A leucine on one helix of the target, bacterial Mini-ribonuclease 3, lies beneath both helices of a 68-residue minibinder. Nonpolar side chains flank it, and the site continues past a band of charged residues to a loop and the following helix.

Target sequence: MEKEVDVALMSPLSLAYLGDALLEIYVRERVVMSGPYRIDVLHKKAVAYVNAYTQGQFYNRIEDRLTEEEVDVLKRGRNQKKKIPRNADMNAYRKSTGVEALFGYLYLMKREERLKELLSDFFRMVEGS

Starting binder sequence: SSEEAEKALEEFAKEKKDAKKDFKDLYKKYKNNGNDEEGYKEYLKALKKFKKSFEKAVKDLIDDDDDQ

A model of the two together, with the target as the first chain:
């Protein structure tokens, strides 16, 4: 059996692909469990969490509370050079990629308690406490 | 291998796109519909399918065990 992937060496964009999916799943689970809601309401609620602006706001919220390792992942994800839709807010889009990379990283590194902590903070931010 | 990880991510990218389309299609199907029980069941099914594809992608990336 051959060794495949060292998570620390994965590209930040690959981590963000997984983190995007991870956030989508967690958010939709949270929203569906908080119902019952009509399907159109469930969808609109989920979109309110999983968008570049909201995730960019979370970047700003957590940046100063991360470890050096976590900040490194966050910033590497933000700094990815990729094509951004012409009408997109570049700063929010880049920051959202950083957040997604961090979540993907923590999940793959099996850091469940830290991931739960940050995810809970994300939900508190969106839900207004 | 790095090549296998990239292939697993490419395959997952297609499944992620399909899942997002599934949720959007459910929205369109039910947005003017009062049958929330049926829509709710379809939503949970789509979510379960997406979770399974995600878990498979993660397993393919970090287990690197091909002796299924």
């Amino acid at each position: 059996m051959e060794k495949e992937v060292d998570v620390a060496l994965m590209s930040p964009l690959s981590l963000a692909y997984l983190g995007d999916a991870l956030l989508e799943i967690y958010v939709r689970e949270r929203v569906v469990m908080s119902g019952p809601y009509r399907i159109d309401v469930l969808h609109k609620k989920a979109v309110a969490y999983v968008n570049a602006y909201t995730q960019g706001q979370f970047y700003n919220r957590i940046e100063d509370r991360l470890t050096e390792e976590e900040v490194d992942v966050l910033k590497r994800g933000r700094n990815q050079k990729k094509k951004i839709p012409r009408n997109a807010d570049m700063n929010a889009y880049r920051k959202s990629t950083g957040v997604e990379a961090l979540f993907g990283y923590l999940y793959l590194m099996k850091r469940e308690e830290r991931l739960k902590e940050l995810l809970s903070d994300f939900f508190r931010m969106v839900e207004g406490s | 291998s790095s090549e296998e990880a990239e292939k697993a991510l490419e395959e997952f990218a297609k499944e992620k796109k399909d899942a997002k389309k599934d949720f959007k299609d459910l929205y369109k199907k039910y947005k003017n519909n009062g049958n929330d029980e049926e829509g709710y069941k379809e939503y949970l099914k789509a979510l379960k399918k997406f979770k399974k594809s995600f878990e498979k992608a993660v397993k393919d990336l970090i287990d690197d065990d091909d002796d299924q």

Binder Leu9, Phe12, Phe54 and Leu61 surround this leucine, target Leu18. Binder Lys16 and Lys20 pair with target Asp20, while binder Tyr43 lies against target Arg28, Val32, Ile39 and Leu42. All structures and all effects of mutations are computed predictions, not measurements. Each trial modifies the best design so far, called the template, and is compared with it.

In trial 1, Leu61Phe + Asp66Asn + Asp67Arg is predicted to destabilize the complex. Binder Leu61 rests on target Leu18, whereas the phenylalanine lies against target Met10 instead, and binder Val58 loses target Leu108. The other new side chains make little or no contact, so a poor fit of the ring is a plausible cause.

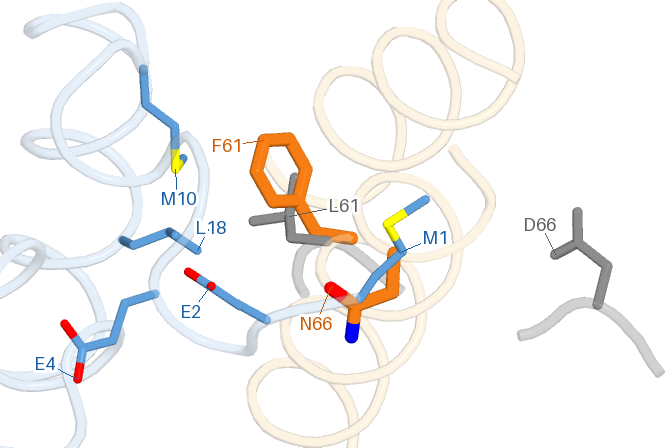
Leu61Phe and Asp66Asn near target Glu2, Met10 and Leu18, with old side chains in gray, new ones in orange and target residues in blue. Dashes in these pictures mark polar contacts in a single prediction; the discussion ignores those that don't recur across predictions.

Trial 2 introduces Asp36Pro + Phe54Tyr, and the predicted effect is destabilizing. The tyrosine keeps the phenylalanine's neighbors and adds a hydrogen bond to the backbone of target Leu18, while the proline meets target Arg38. Binder Lys16 loses its bond to the backbone of target Tyr17. Burying a hydroxyl in nonpolar surroundings may cost more than it returns, although the proline could also contribute.

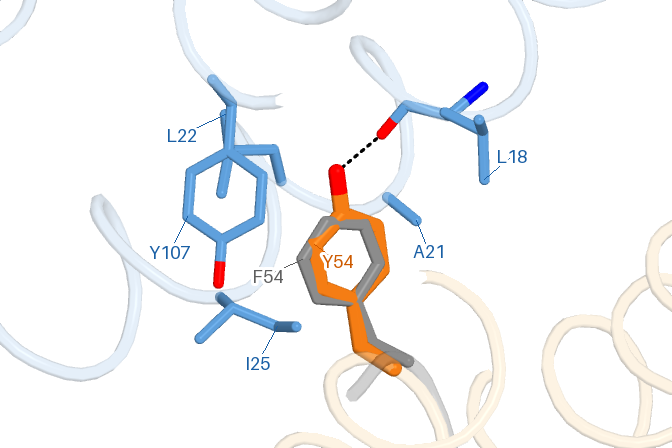
Phe54Tyr among target Leu18, Ala21, Leu22, Ile25 and Tyr107.

Phe23Ala + Leu61Ala + Asp66Ser, in trial 3, is predicted to destabilize the complex greatly. The alanines remove side chains that cover target Arg28 and Leu18, respectively. The binder can no longer be placed reliably, so there are no new contacts to show which loss matters.

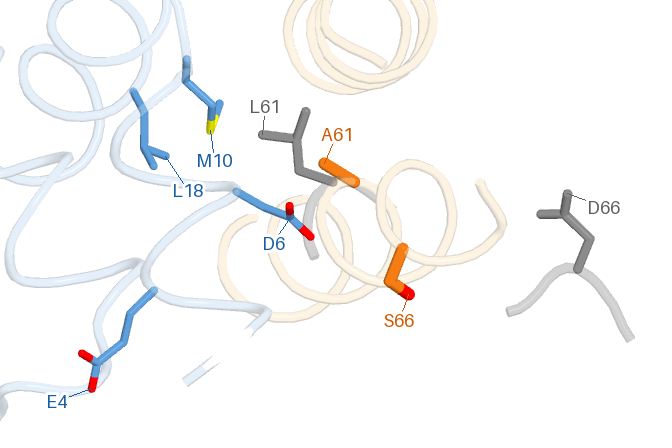
Leu61Ala and Asp66Ser with target Glu4, Asp6, Met10 and Leu18.

In trial 4, Leu61Ile + Asp65Leu is predicted to stabilize the complex. Binder Ile61 reaches target Met10 while keeping Leu18, and Leu65 settles against target Val5 and Met10, where the aspartate has no lasting partner. Binder Glu6 also gains a hydrogen bond to target Ser14. The benefit probably comes from covering more nonpolar surface near the target's N terminus. Both mutations enter the template.

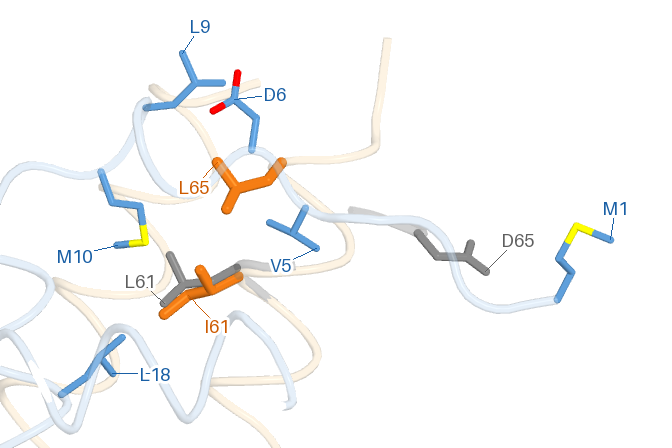
Leu61Ile and Asp65Leu with target Val5, Leu9, Met10 and Leu18.

Trial 5 combines Ala13Met + Lys20Arg + Ile62Leu and is predicted to stabilize the complex. Binder Arg20 forms salt bridges with target Asp20 and Glu24, whereas the lysine pairs only with Asp20. Binder positions 13 and 62 keep their respective partners, target Tyr17 and Leu108. Either the broad guanidinium group or a closer nonpolar fit could account for the gain, and all three mutations are carried forward.

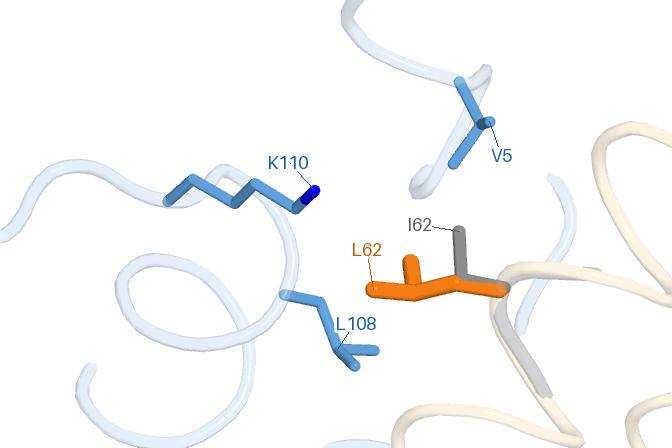
Ile62Leu beside target Val5, Leu108 and Lys110.

With Glu6Thr + Phe23Trp + Tyr43Phe, trial 6 is predicted to destabilize the complex. Threonine gives up the glutamate's hydrogen bonds to target Ser14 and the Ser11 backbone. Binder Phe43 retains its packing but lacks the hydroxyl that bonds to target Arg28, against which binder Trp23 still lies. The lost polar contacts or the larger ring may be responsible.

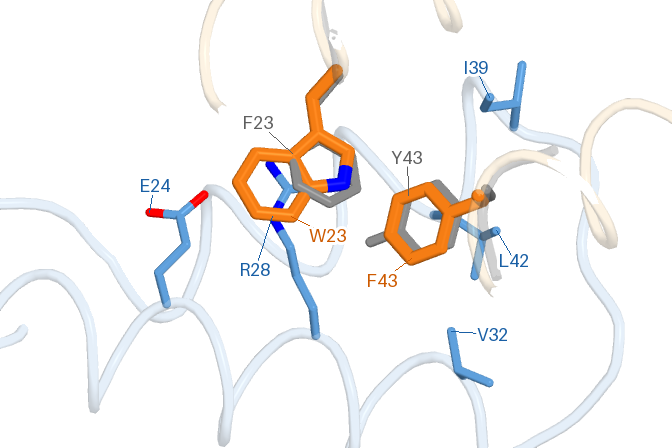
Tyr43Phe and Phe23Trp around target Arg28, Val32, Ile39 and Leu42.

Tyr27Ala + Tyr40Met, in trial 7, leaves predicted stability about the same. Even alanine at binder position 27 touches target Asp40 and His43. The methionine exchanges contacts with target Val32 and Pro36, including a backbone hydrogen bond, for packing against Ile39 and Leu42. Neither tyrosine appears essential, but without a gain the template is unchanged.

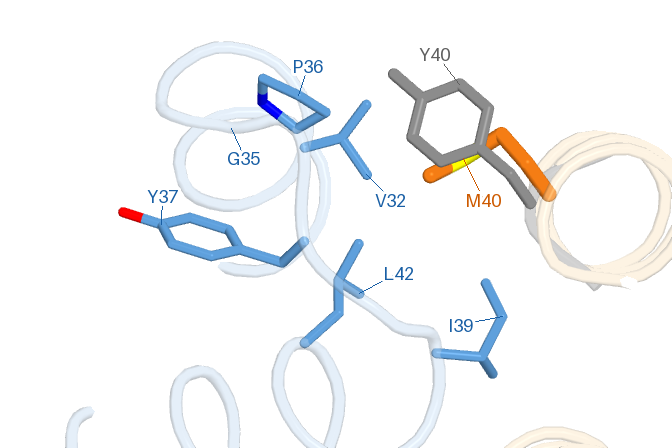
Tyr40Met near target Val32, Pro36, Ile39 and Leu42.

For Leu47Tyr + Val58Arg in trial 8, the prediction is a destabilized complex. Binder Tyr47 adds a hydrogen bond to target Glu29, but nearby binder Tyr43 no longer packs against target Arg28. The new arginine keeps target Tyr107 and loses Leu108. A long, charged side chain may suit this nonpolar patch less well than valine, though crowding by Tyr47 is also possible.

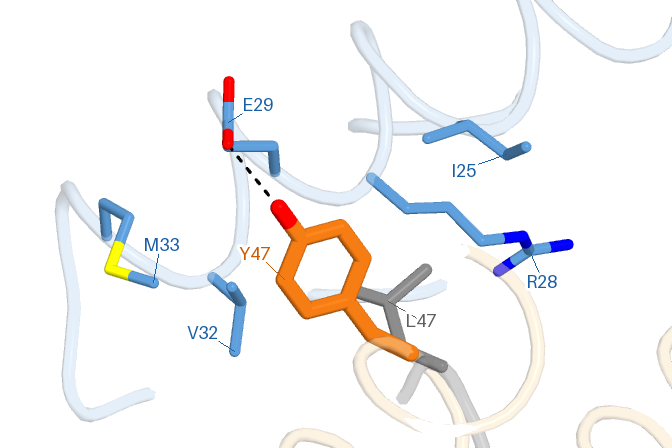
Leu47Tyr with target Ile25, Arg28, Glu29 and Val32.

Trial 9, Phe12Leu + Lys51Arg, is predicted to destabilize the complex. Binder Leu12 still touches target Leu18 and Ala21, and Arg51 preserves the salt bridge to target Glu29, so the local contacts explain little. Binder Glu6 and Lys16 lose their bonds to the target backbone, perhaps because the smaller residue at position 12 lets the first helix shift.

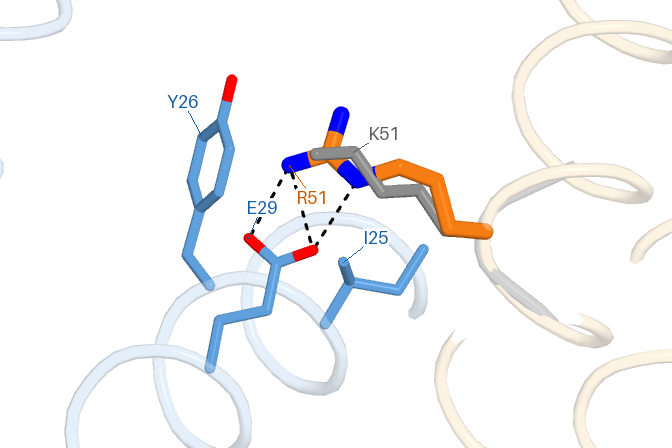
Lys51Arg beside target Ile25, Tyr26 and Glu29.

In trial 10, Phe23Ile + Gly39Ile + Val58Gln is predicted to destabilize the complex severely. Binder Ile23 only grazes target Arg28, and binder Ile39 finds no steady partner. The glutamine bonds to the backbone of target Tyr107 but, like arginine before it, loses target Leu108. This supports a nonpolar preference at position 58, although the contacts do not explain so large an effect.

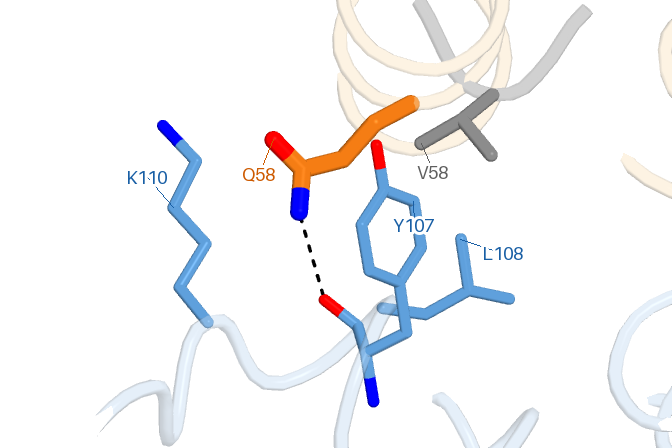
Val58Gln with target Tyr107, Leu108 and Lys110.

Ser2Lys + Leu26Ile + Asp66Ala, in trial 11, has no clear effect on predicted stability. Binder Lys2 touches target Leu9 as the serine does, Ile26 makes fuller contact with target Ile39, and Ala66 largely withdraws from target Val5. These peripheral changes may be minor or may offset one another, and none is retained.

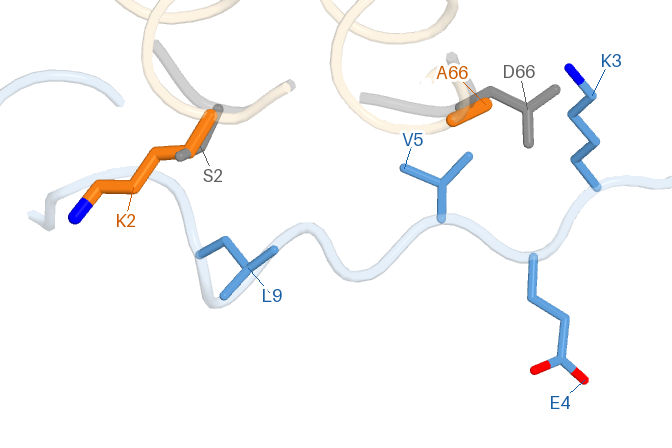
Asp66Ala and Ser2Lys near target Lys3, Glu4, Val5 and Leu9.

Trial 12 introduces Glu6Lys + Arg20Gly + Leu26Ile, and the modelled complex is about as stable as before. Binder position 6 loses its hydrogen bonds, and position 20 loses its salt bridges to target Asp20 and Glu24. Binder Ile26 again meets target Ile39, and contacts around target Tyr17 rearrange. Unless these changes compensate, the polar links seem worth little, as is common where water competes for them.

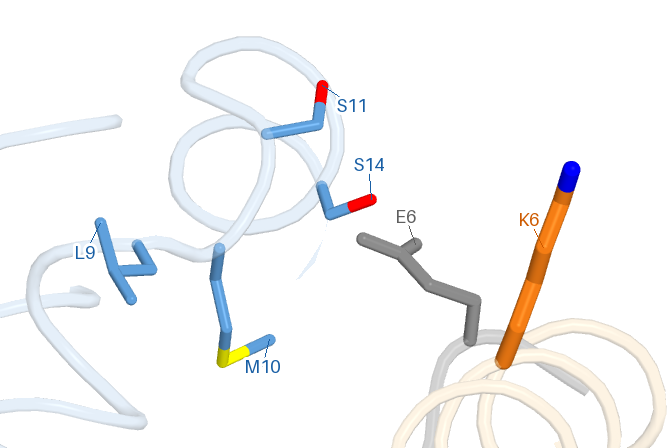
Glu6Lys with target Leu9, Met10, Ser11 and Ser14.

In trial 13, Asp36Trp + Leu65Ile is predicted neither to stabilize nor to destabilize the complex appreciably. The tryptophan spreads across target Pro36, Tyr37 and Arg38, while the isoleucine leaves target Val5, Leu9 and Met10 for Asp6. A gain at one end of the binder's second helix may balance a loss at the other.

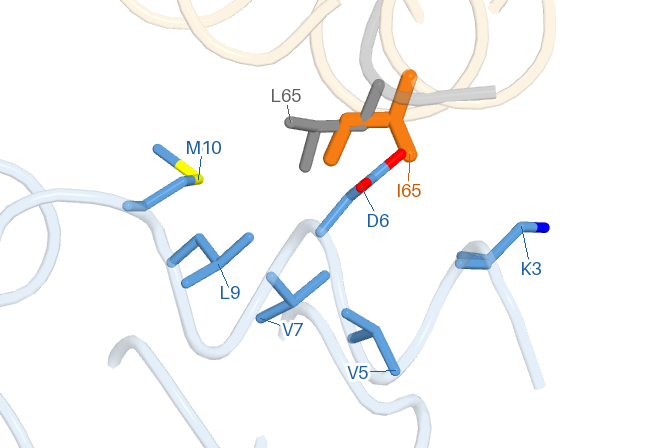
Leu65Ile near target Val5, Asp6, Leu9 and Met10.

With Lys16His + Asp36Glu in trial 14, predicted stability is essentially unchanged. The histidine trades the lysine's links to target Asp20 and Tyr17 for a hydrogen bond to target Glu24. The glutamate, longer than aspartate, forms a salt bridge with target Arg38. One charge pair thus replaces another without evident benefit, and the template stays as it is.

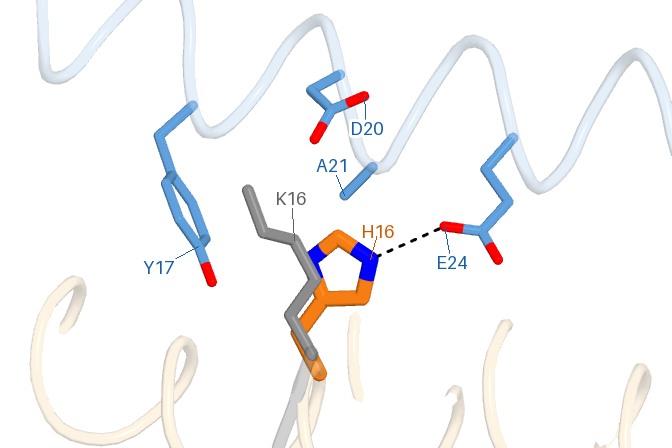
Lys16His among target Tyr17, Asp20, Ala21 and Glu24.

Trial 15, Glu6Ala + Phe12His + Leu26Tyr, is predicted to destabilize the complex strongly. Neither Ala6 nor Tyr26 of the binder holds a target contact, and His12 keeps target Leu18 but loses Ala21. Binder Tyr30 and Tyr40 also lose packing against target Ile39 and Val32, respectively. Since trial 12 tolerates losing the Glu6 bonds, suspicion falls on the polar histidine in a nonpolar site, though Tyr26 may contribute.

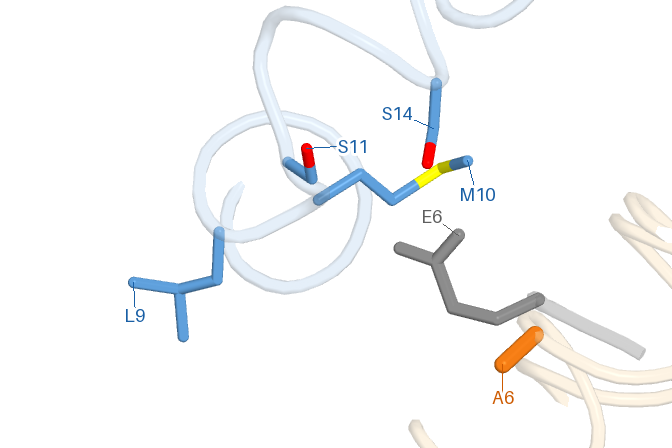
Glu6Ala beside target Leu9, Met10, Ser11 and Ser14.

Leu26Ile + Leu62Tyr + Leu65Gln, in trial 16, is predicted to destabilize the complex. Binder Tyr62 reaches target Val5 and Lys110, and bonds to the backbone of target Leu108 instead of packing against it. The glutamine loses target Leu9 and Met10 and only brushes Val5 and Asp6. As Leu26Ile also occurs in neutral trials, replacing the leucines at 62 and 65 with more polar residues is the likelier cause.

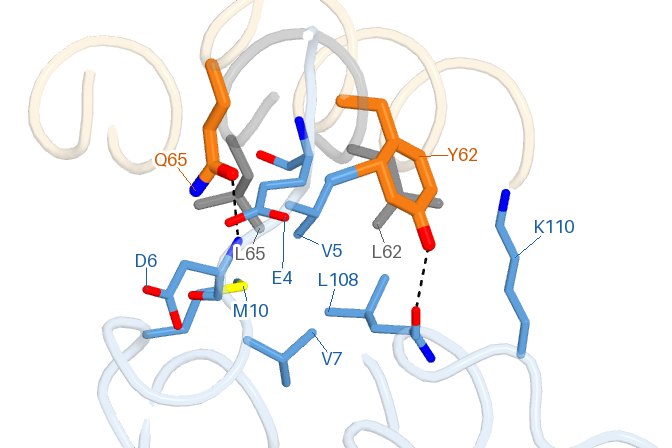
Leu62Tyr and Leu65Gln with target Val5, Met10, Leu108 and Lys110.

In trial 17, Glu6Gln + Met13Phe makes little difference to predicted stability. The glutamine only skims target Ser14, again suggesting that the hydrogen bonds of binder Glu6 are dispensable. Binder Phe13 lies against target Tyr17 and bonds to it through its own backbone, so a ring appears to be an adequate substitute for methionine.

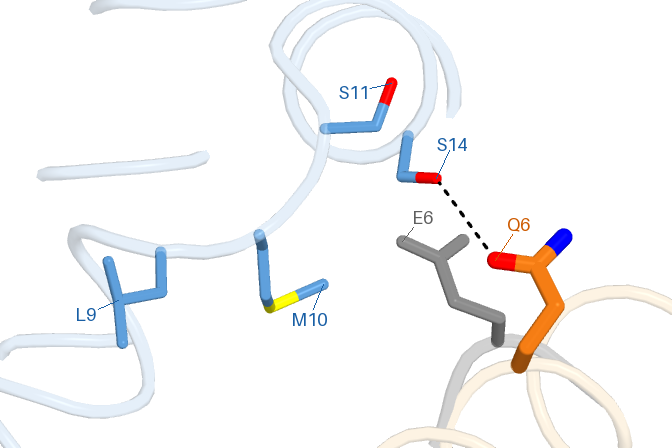
Glu6Gln near target Leu9, Met10, Ser11 and Ser14.

Trial 18 combines Asp36Glu + Tyr40Glu, and the predicted effect is neutral. Binder Glu36 touches target Arg38, this time without a salt bridge. Binder Glu40 loses the tyrosine's hydrogen bond and makes only glancing contact with target Val32, Pro36 and Ile39. Together with trial 7, this suggests that the ring at position 40 contributes little.

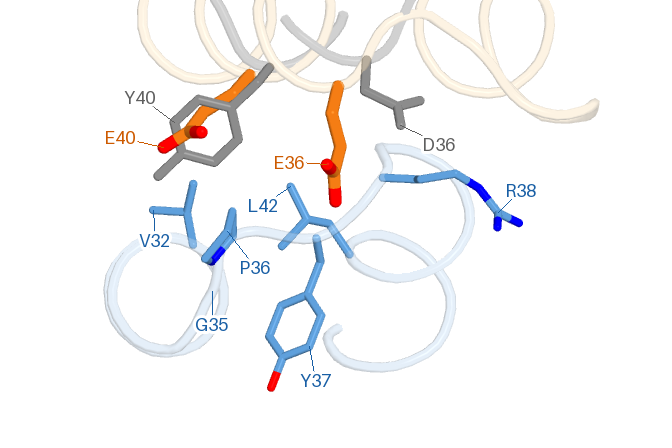
Tyr40Glu and Asp36Glu with target Val32, Pro36 and Arg38.

For Phe23Gln + Tyr40Trp in trial 19, predicted stability stays close to that of the template. The tryptophan keeps the bond to the backbone of target Val32 and also reaches target Leu42, while the glutamine has only faint contact with target Glu24 and Arg28. Binder position 23 can therefore do without a ring, at least alongside Trp40, and the large losses in trials 3 and 10 cannot simply be assigned to it.

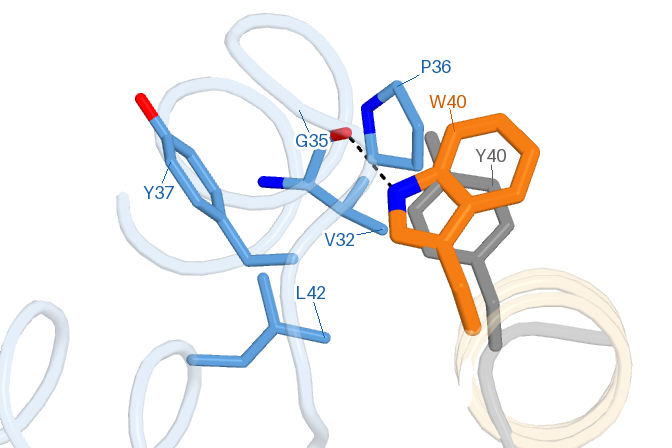
Tyr40Trp beside target Val32, Pro36 and Leu42.

The best design overall is the template from trial 5, which carries Ala13Met + Lys20Arg + Leu61Ile + Ile62Leu + Asp65Leu. Its interface is modelled with confidence, and it is predicted to form a more stable complex than the starting binder.

Final binder sequence: SSEEAEKALEEFMKEKKDARKDFKDLYKKYKNNGNDEEGYKEYLKALKKFKKSFEKAVKDILDDLDDQ

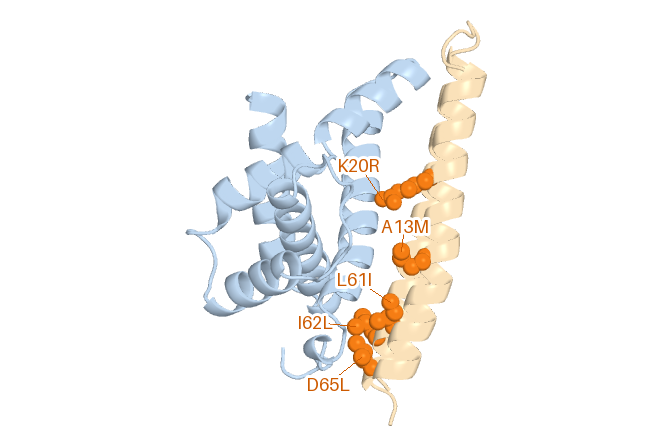
The whole final complex, with the target in pale blue, the binder in pale orange and side chains that differ from the start as orange spheres.

The predictions favor a binder that covers the nonpolar surface around target Leu18 and extends that cover to target Val5, Leu9, Met10 and Leu108. On the binder, this means phenylalanines at 12 and 54 over target Leu18 and Ala21, followed by aliphatic residues along the end of the second helix: valine at 58, isoleucine at 61 and leucines at 62 and 65. Binder Tyr43 and Leu47 are best kept against target Arg28, and methionine or phenylalanine at 13 suits target Tyr17. Because every trial combines mutations, each of these preferences is an inference.

Binder positions 6, 16, 20, 27, 36 and 40 appear more permissive, and an added hydrogen bond or salt bridge is no assurance of a predicted gain. The changes to avoid are polar or charged groups at 12, 54, 58, 62 and 65, a smaller side chain at 12, and either a ring or truncation to alanine at 61.